Student: How can a helical minibinder grip a site that mixes greasy strand side chains, exposed loop backbone and lysines? The target is acyl-coenzyme A thioesterase 13 from Trebouxiophyceae.

Target: MGTPEAGKLFLEALTGSGLEDIDLDHAPNFDTVALHTIRDIKATDGRVTCVLPVEARVQNRYNTLHGGCIATLVDVVGSAALVTQSERSGVSLHMSVEYLRPALSGDDVFIDAQVVKVGGLIATINVDLTSMNTGALIAQGKHIKFLSSKDKGIPRTPLVKTRSKL

Starting binder: SKSYPEELADELEEFLDEMMEENGGNSSPVMEQLIRRINVIISQLEDDDDEDDQELGRLLRKAMRRFRERN

A model of the two together, with the target as the first chain:
Amino acid sequence: MGTPEAGKLFLEALTGSGLEDIDLDHAPNFDTVALHTIRDIKATDGRVTCVLPVEARVQNRYNTLHGGCIATLVDVVGSAALVTQSERSGVSLHMSVEYLRPALSGDDVFIDAQVVKVGGLIATINVDLTSMNTGALIAQGKHIKFLSSKDKGIPRTPLVKTRSKL
Amino acid sequence: SKSYPEELADELEEFLDEMMEENGGNSSPVMEQLIRRINVIISQLEDDDDEDDQELGRLLRKAMRRFRERN
Repeated sequence: MGTPEAGKLFLEALTGSGLEDIDLDHAPNFDTVALHTIRDIKATDGRVTCVLPVEARVQNRYNTLHGGCIATLVDVVGSAALVTQSERSGVSLHMSVEYLRPALSGDDVFIDAQVVKVGGLIATINVDLTSMNTGALIAQGKHIKFLSSKDKGIPRTPLVKTRSKL
Repeated sequence: SKSYPEELADELEEFLDEMMEENGGNSSPVMEQLIRRINVIISQLEDDDDEDDQELGRLLRKAMRRFRERN
């Protein structure tokens, strides 16, 4: 079984959220480089929420939140929500993102990922992005994953984050 | 009565039926791409050395065939 604690730790470990002075030249992957400023990660059964400040590193040339970053948020925060209910992270079968409104430089974006259904084989997750400054819906994502028996899932211990702000 | 792999095969079939129903009883390009990706996974299971994986792969293949015969 997954747990809310595992979902939160998954997202913290992947992004490096809460770590001070991350060396971005030696960051382990794109998710850390792009998303390390995520804060206020909260997890419950089937749900993970967090906040991303729209700072320069995640902006496009128009100084709004990069569409690729939005897709990454759908992917990784949605996966964290799945981890709250499943030990297997699965493989992506389909991911879609509807881009509705820009998130402006300086905005805070609230990401709300919720498991719609998790079976033994297939999981579906919805992810909504909302501007905390205006309340506007920025984007809506859907992620369908196949839960392979060979997938060991996300390591729960000892690969979990080195530090937490809570 | 059903084994766990048989329950998983039923789940696949139900998922595909539900997607078809949500699309008015018709397939879509998204659904066809999902089916192609699922068929790759089924083949990997069928070809795996683990007998439990081989059984699951066979059962998922049968479920896919039942779905296709109806649709």

Tutor: It must cover the nonpolar groups while leaving polar ones a partner. The structures here are computed, so every effect on binding is a prediction too. Initially, binder helix 1 lies against target G119 to I122 and I144, helix 2 covers target L93, H94 and F146, and binder D48 and D53 pair with target K150.

Student: How do the binder changes V30Y, D48Q and D50G affect affinity?

Tutor: Predicted affinity decreases, and no reliable pose emerges. V30 in helix 2 rested against target H94, loop residue D48 paired with target K150, and D50 had no steady partner. Crowding or the lost charge could be responsible.

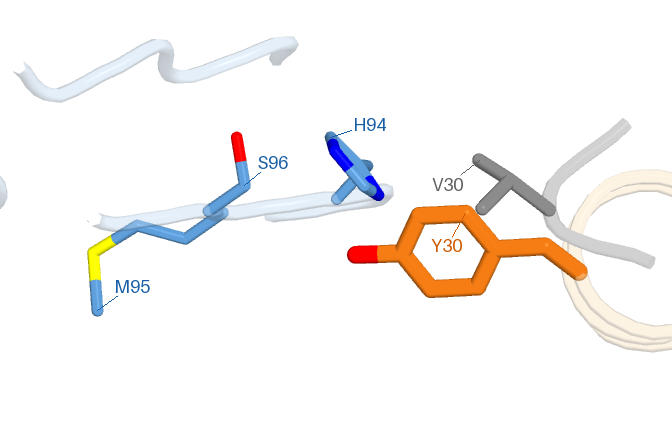
V30Y beside target H94, M95 and S96, with the old side chain gray, the new one orange and target residues blue. In every panel, a dashed line is a polar contact in that particular model; the text goes by what most predictions agree on, which may be fewer bonds.

Student: Suppose we swap in M19Q and V30T. Is that an upgrade?

Tutor: Yes, a predicted upgrade, and this becomes the working design. T30 keeps valine's contact with target H94, while position 19 in helix 1 now grazes target K142 and I144. More polar side chains may suit these partly polar surroundings.

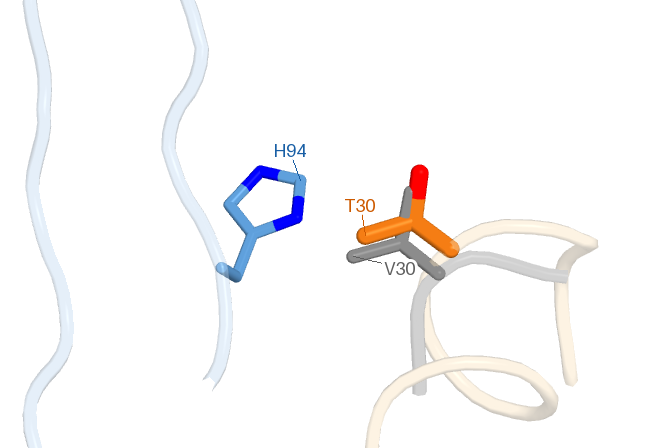
V30T beside target H94.

Student: Would F15L with E22K tighten or loosen the grip?

Tutor: Loosen it greatly, in the prediction, leaving no dependable pose. In helix 1, F15 covered target I122 and I144, and E22 formed a salt bridge with target K142. Leucine offers less surface, and lysine probably turns attraction into repulsion.

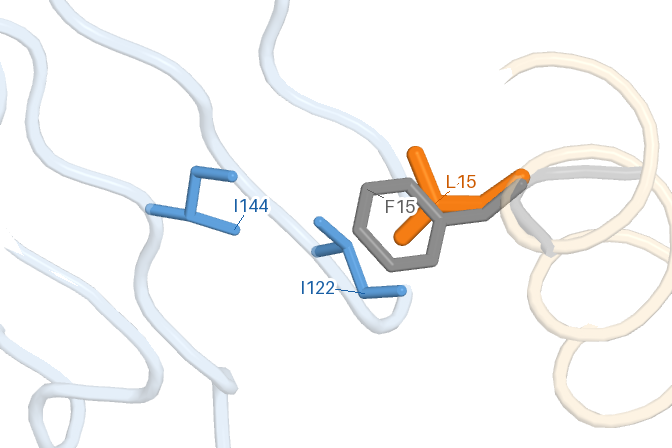
F15L laid onto the earlier pose, near target I122 and I144.

Student: What do Y4W and E11L do to affinity?

Tutor: Computed affinity falls sharply, and the binder's placement is uncertain. In helix 1, Y4 only brushed target G120, but E11 hydrogen-bonded to the backbone of target G120, L121 and I122. Leucine's side chain cannot make those bonds, which is the likelier problem.

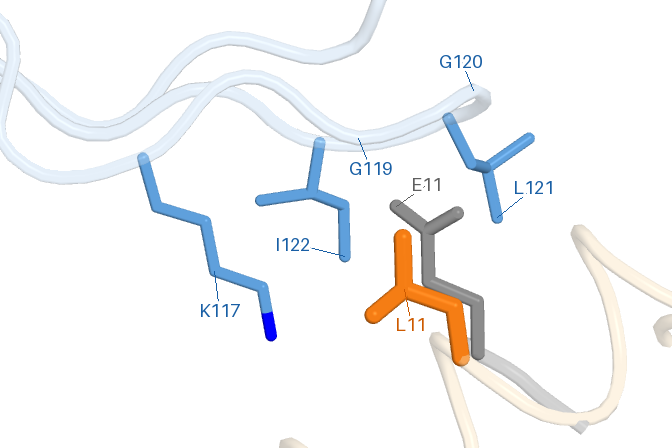
E11L laid onto the earlier pose, near target G119 to I122.

Student: Would swapping in I38L and D53E be an upgrade?

Tutor: Yes, a modelled upgrade, and both join the working design. L38 in helix 2 keeps target L93 and also reaches F146, perhaps covering the greasy patch better. E53 in helix 3 retains a hydrogen bond to target S149, though the salt bridge with K150 becomes simple contact.

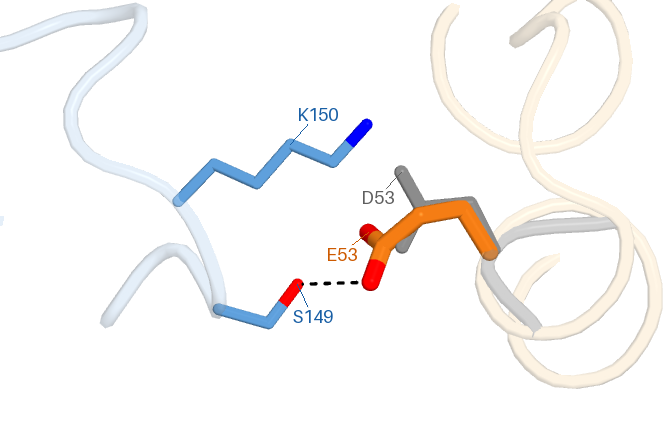
D53E beside target S149 and K150.

Student: Do Y4R and L34I tighten or loosen the grip?

Tutor: Likely neither, by the prediction, so the working design stays. Position 4 still skims target G120. Position 34 in helix 2 keeps target H94 but loses L93, and binder L12 leaves target L121. The contacts don't explain why these losses are tolerated.

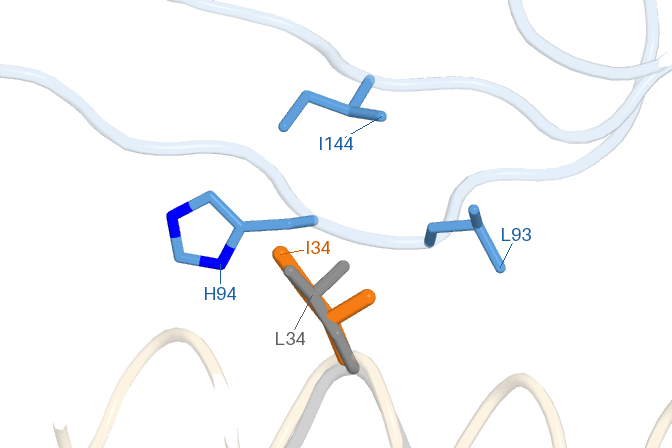
L34I beside target L93, H94 and I144.

Student: Evaluate the effect of E11D and R37H on affinity.

Tutor: Predicted affinity decreases. Aspartate keeps the charge, but of glutamate's backbone bonds only that to target G120 survives, suggesting that reach matters. H37 in helix 2 still meets target L93 but lacks arginine's bond to the S92 backbone. Binder L12 also loses target L121.

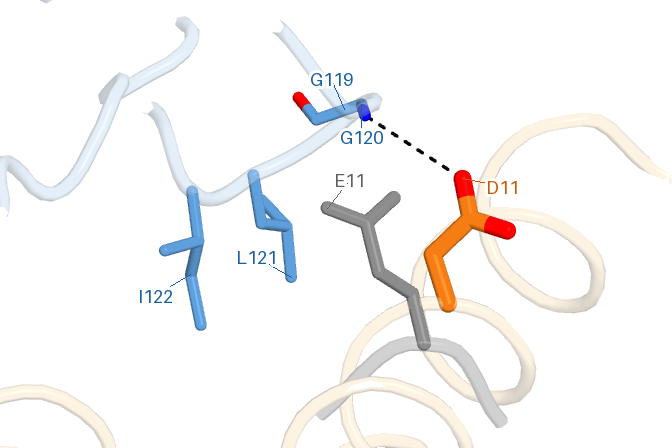
E11D beside target G119 to I122.

Student: Suppose we try L34N and D50W. An upgrade?

Tutor: No, a large predicted downgrade, without a trustworthy pose. L34 lay against target L93 and H94, and in the working design loop residue D50 pairs with target K150. Giving up both nonpolar cover and a salt bridge is a plausible cause.

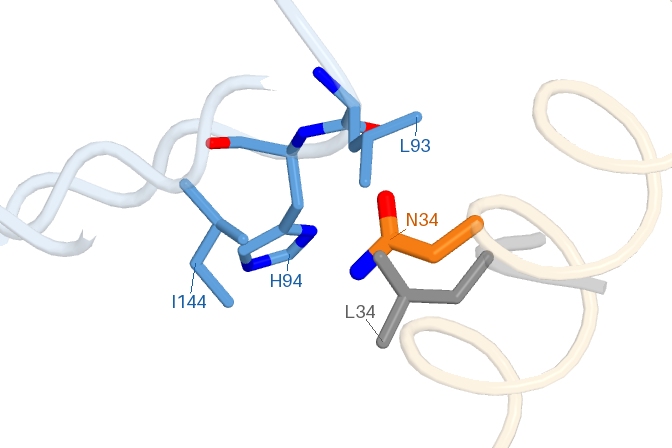
L34N laid onto the earlier pose, near target L93, H94 and I144.

Student: Would Q19K and D48L tighten or loosen the hold?

Tutor: They are expected to loosen it. Position 19 grazes target I144 either way, whereas L48 gives up the salt bridge to target K150 and finds no replacement. That makes the lost acid the stronger suspect.

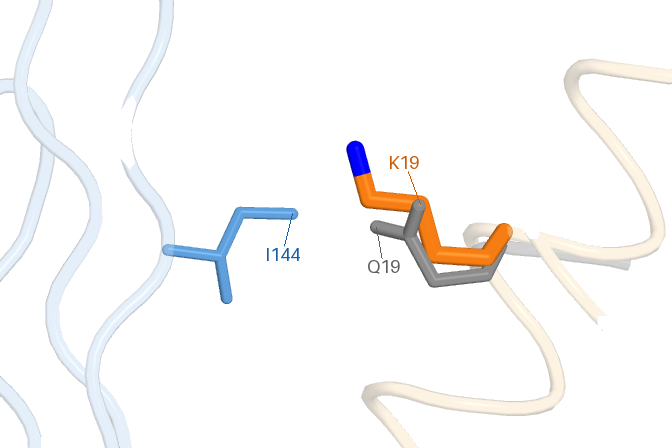
Q19K beside target I144.

Student: How does affinity respond to L8N with Q19K?

Tutor: Modelled affinity drops steeply. K19 again only skims target I144. Position 8 in helix 1 shifts from target G120 to L121, which binder L12 loses. A polar amide may disturb the fit against this loop, though the trial doesn't isolate it.

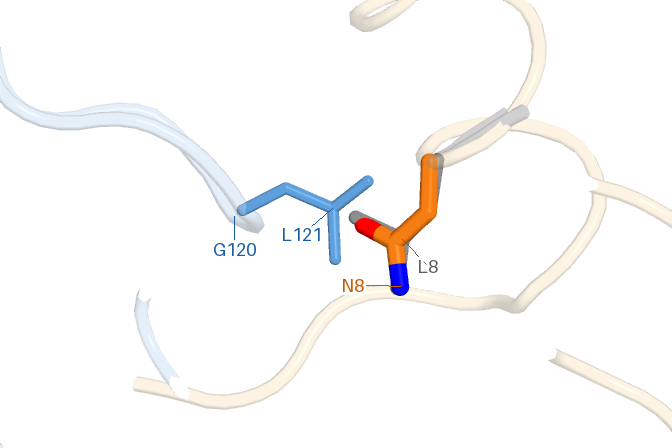
L8N beside target G120 and L121.

Student: Is L12F with R37Q an upgrade?

Tutor: No, a computed downgrade. F12 in helix 1 makes less contact with target L121 than leucine did. Q37 stays against target L93 but bonds to its backbone instead of S92's. Binder E11, L34 and L38 lose packing against target L121, H94 and F146 respectively, suggesting a wider shift.

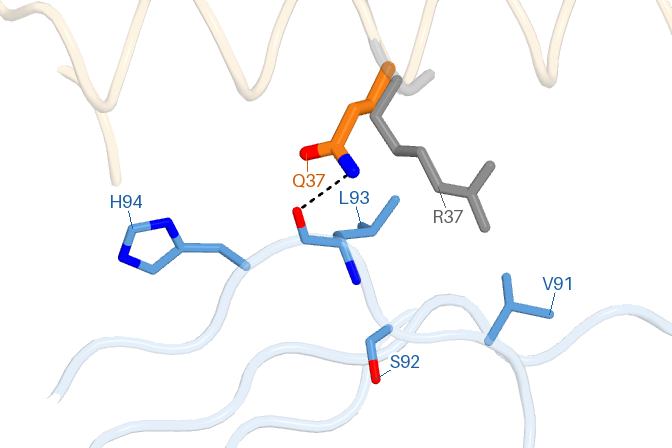
R37Q beside target V91 to H94.

Student: Would T30H and L45W make the grip tighter or looser?

Tutor: Much looser, as modelled. H30 adds a hydrogen bond to target H94. In helix 2, where L45 just brushed target F146, tryptophan meets F146, S148 and K150. Binder L34 loses target H94, so bulk may displace the helix, but the contacts explain so large a drop poorly.

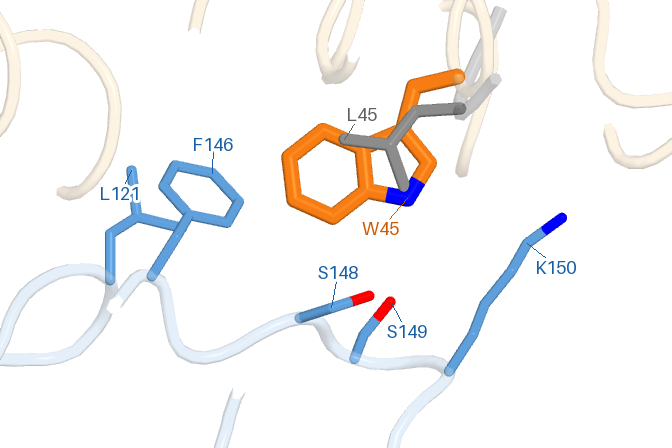
L45W beside target F146, S148 and K150.

Student: What is the effect of N39D, I41L and R68K on affinity?

Tutor: Predicted affinity increases, and all three enter the working design. L41 in helix 2 adds target V91 to its F146 contact. Binder F15 gains target L93, while T30 loses target H94. Positions 39 and 68, in helices 2 and 3, have no steady target contact before or after, so leucine's shape is the likeliest contributor.

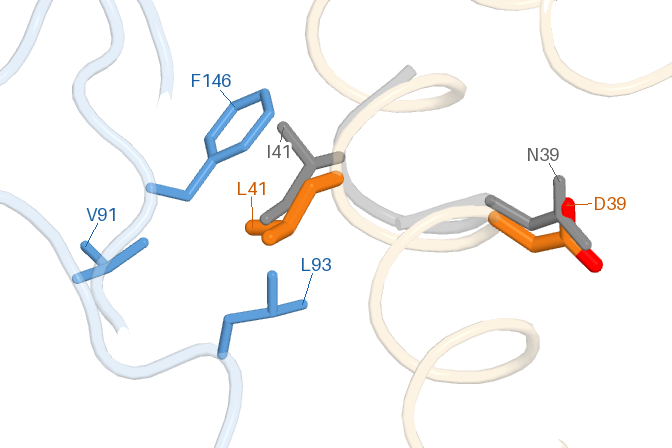
I41L and N39D, with target V91, L93 and F146.

Student: Suppose E11H and L60W go in. Is that an upgrade?

Tutor: No, a large predicted downgrade, with no reliable placement. E11 held the target backbone from G120 to I122, and L60 in helix 3 touched target L121 and F146. Histidine probably cannot reproduce the carboxylate's bonds, and tryptophan may not fit.

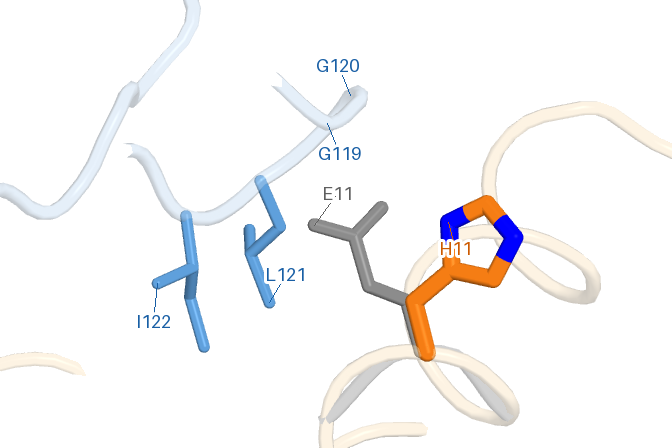
E11H laid onto the earlier pose, near target G119 to I122.

Student: Do L41F and L45F tighten or loosen the hold?

Tutor: Loosen it, by the prediction. F41 keeps target V91 and F146 and adds L93, and position 45 stays against target F146. However, binder L60 loses target L121, so the rings may prop helix 3 away.

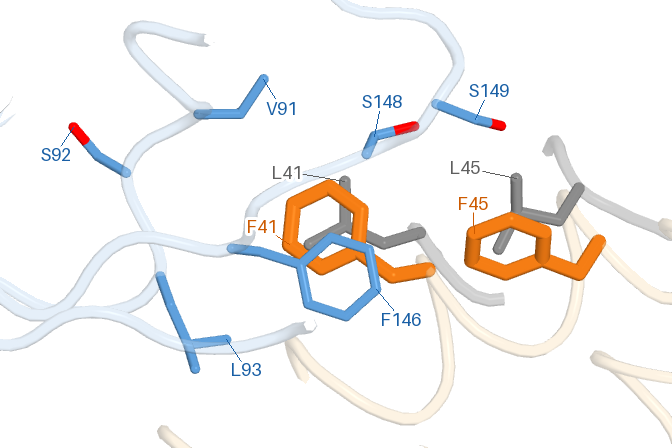
L41F and L45F beside target V91, L93 and F146.

Student: Evaluate Q33A with L34I for affinity.

Tutor: Computed affinity increases, and the working design takes both. A33 in helix 2 gives up hydrogen bonds to target H94 and the L93 backbone. I34 keeps leucine's contacts with both residues, and binder T30 regains target H94. L34I was neutral alongside Y4R, so alanine or the intervening changes may let the helix settle better.

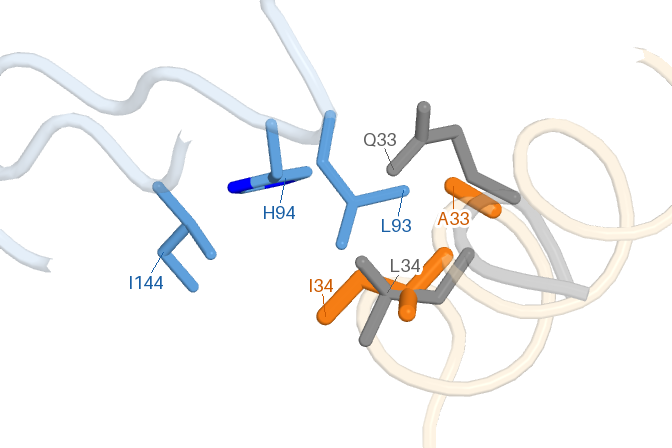
L34I and Q33A, with target L93, H94 and I144.

Student: Would R37I with L41W be an upgrade?

Tutor: No, a large modelled downgrade. I37 keeps target L93 but cannot bond to the S92 backbone. W41 meets target V91 and F146 as leucine did, yet binder I34 loses target L93, and binder L45 and L60 lose target F146. The big ring may wedge its neighbours away.

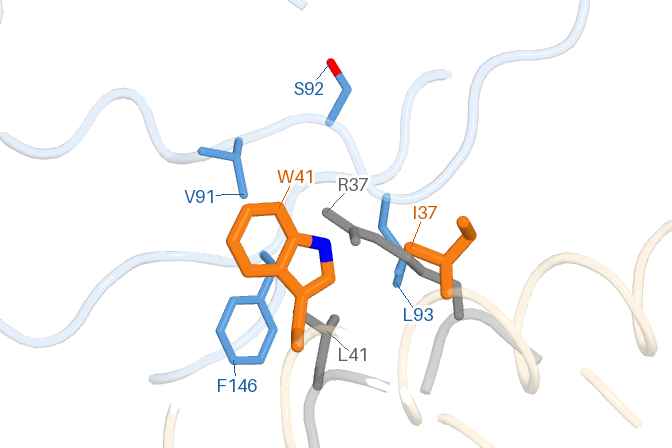
L41W and R37I beside target V91, S92, L93 and F146.

Student: Would Q19R, E22M and I34A tighten or loosen the grip?

Tutor: They are predicted to loosen it greatly. Q19 and E22 both grazed target K142; now R19 puts a like charge near it and M22 loses touch. A34 only skims target L93, where isoleucine covered L93 and H94. Binder E18 also loses its salt bridge with target K117. Repulsion and lost packing could both contribute.

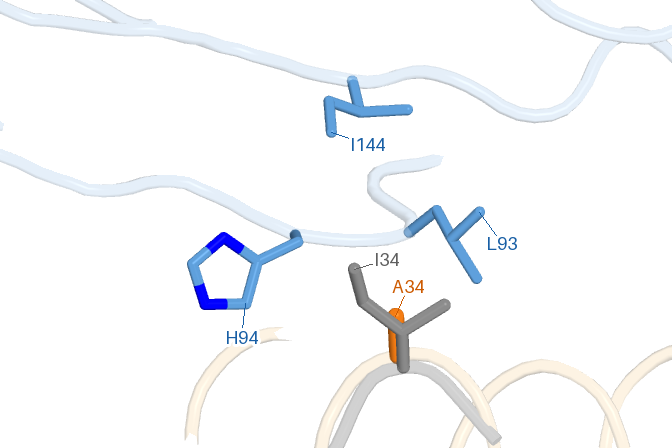
I34A beside target L93, H94 and I144.

Student: Suppose we swap in Q19L and R37A. An upgrade?

Tutor: No, a predicted downgrade. Position 19 loses its faint contact with target K142. A37 hardly reaches target L93 and loses the S92 backbone bond, which probably outweighs the contact binder E53 gains with target K150.

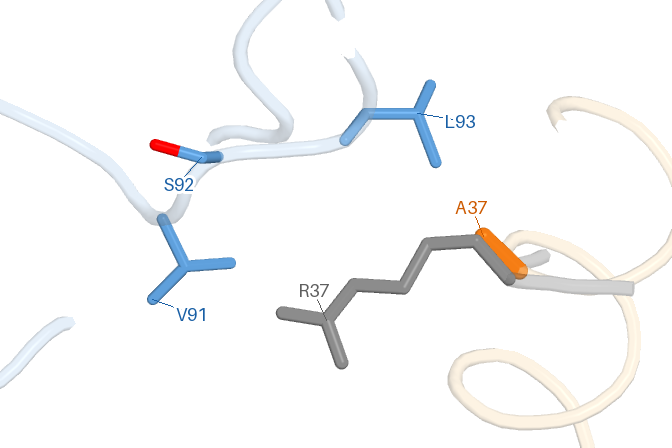
R37A beside target V91, S92 and L93.

Student: Which design comes out best?

Tutor: The one carrying M19Q, V30T, Q33A, L34I, I38L, N39D, I41L, D53E and R68K. It is predicted to bind far better than the start, with a confidently modelled interface.

Final binder: SKSYPEELADELEEFLDEQMEENGGNSSPTMEAIIRRLDVLISQLEDDDDEDEQELGRLLRKAMRRFKERN

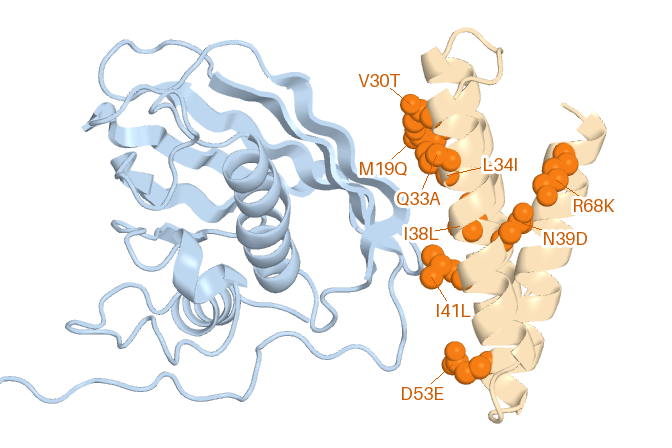
The final complex, with the target pale blue, the binder pale orange and side chains that differ from the start as orange spheres.

Student: So what does this target want from a binder?

Tutor: The changes came in groups, so individual preferences are inferences. The predictions favor long polar side chains that reach target backbone: binder E11 for G120 to I122, and binder R37 for S92. Every trial replacing either fares worse.

For nonpolar cover, they favor binder F15 over target L93, I122 and I144, and isoleucine or leucine at binder 34 against target L93 and H94. Leucines at binder 8, 12, 38, 41, 45 and 60 suit the surface formed by target G120, L121, V91, L93 and F146. At the edges, they favor small residues at binder 30 and 33, and the binder acids E18, D48 and E53 facing target K117, K150 and S149 respectively.

They disfavor aromatic replacements at binder 12, 30, 41, 45 and 60, asparagine at 8 or 34, alanine at 34, and positive charge near target K142. Extra contacts from a bulky side chain appear to be a poor trade when its neighbours lose theirs.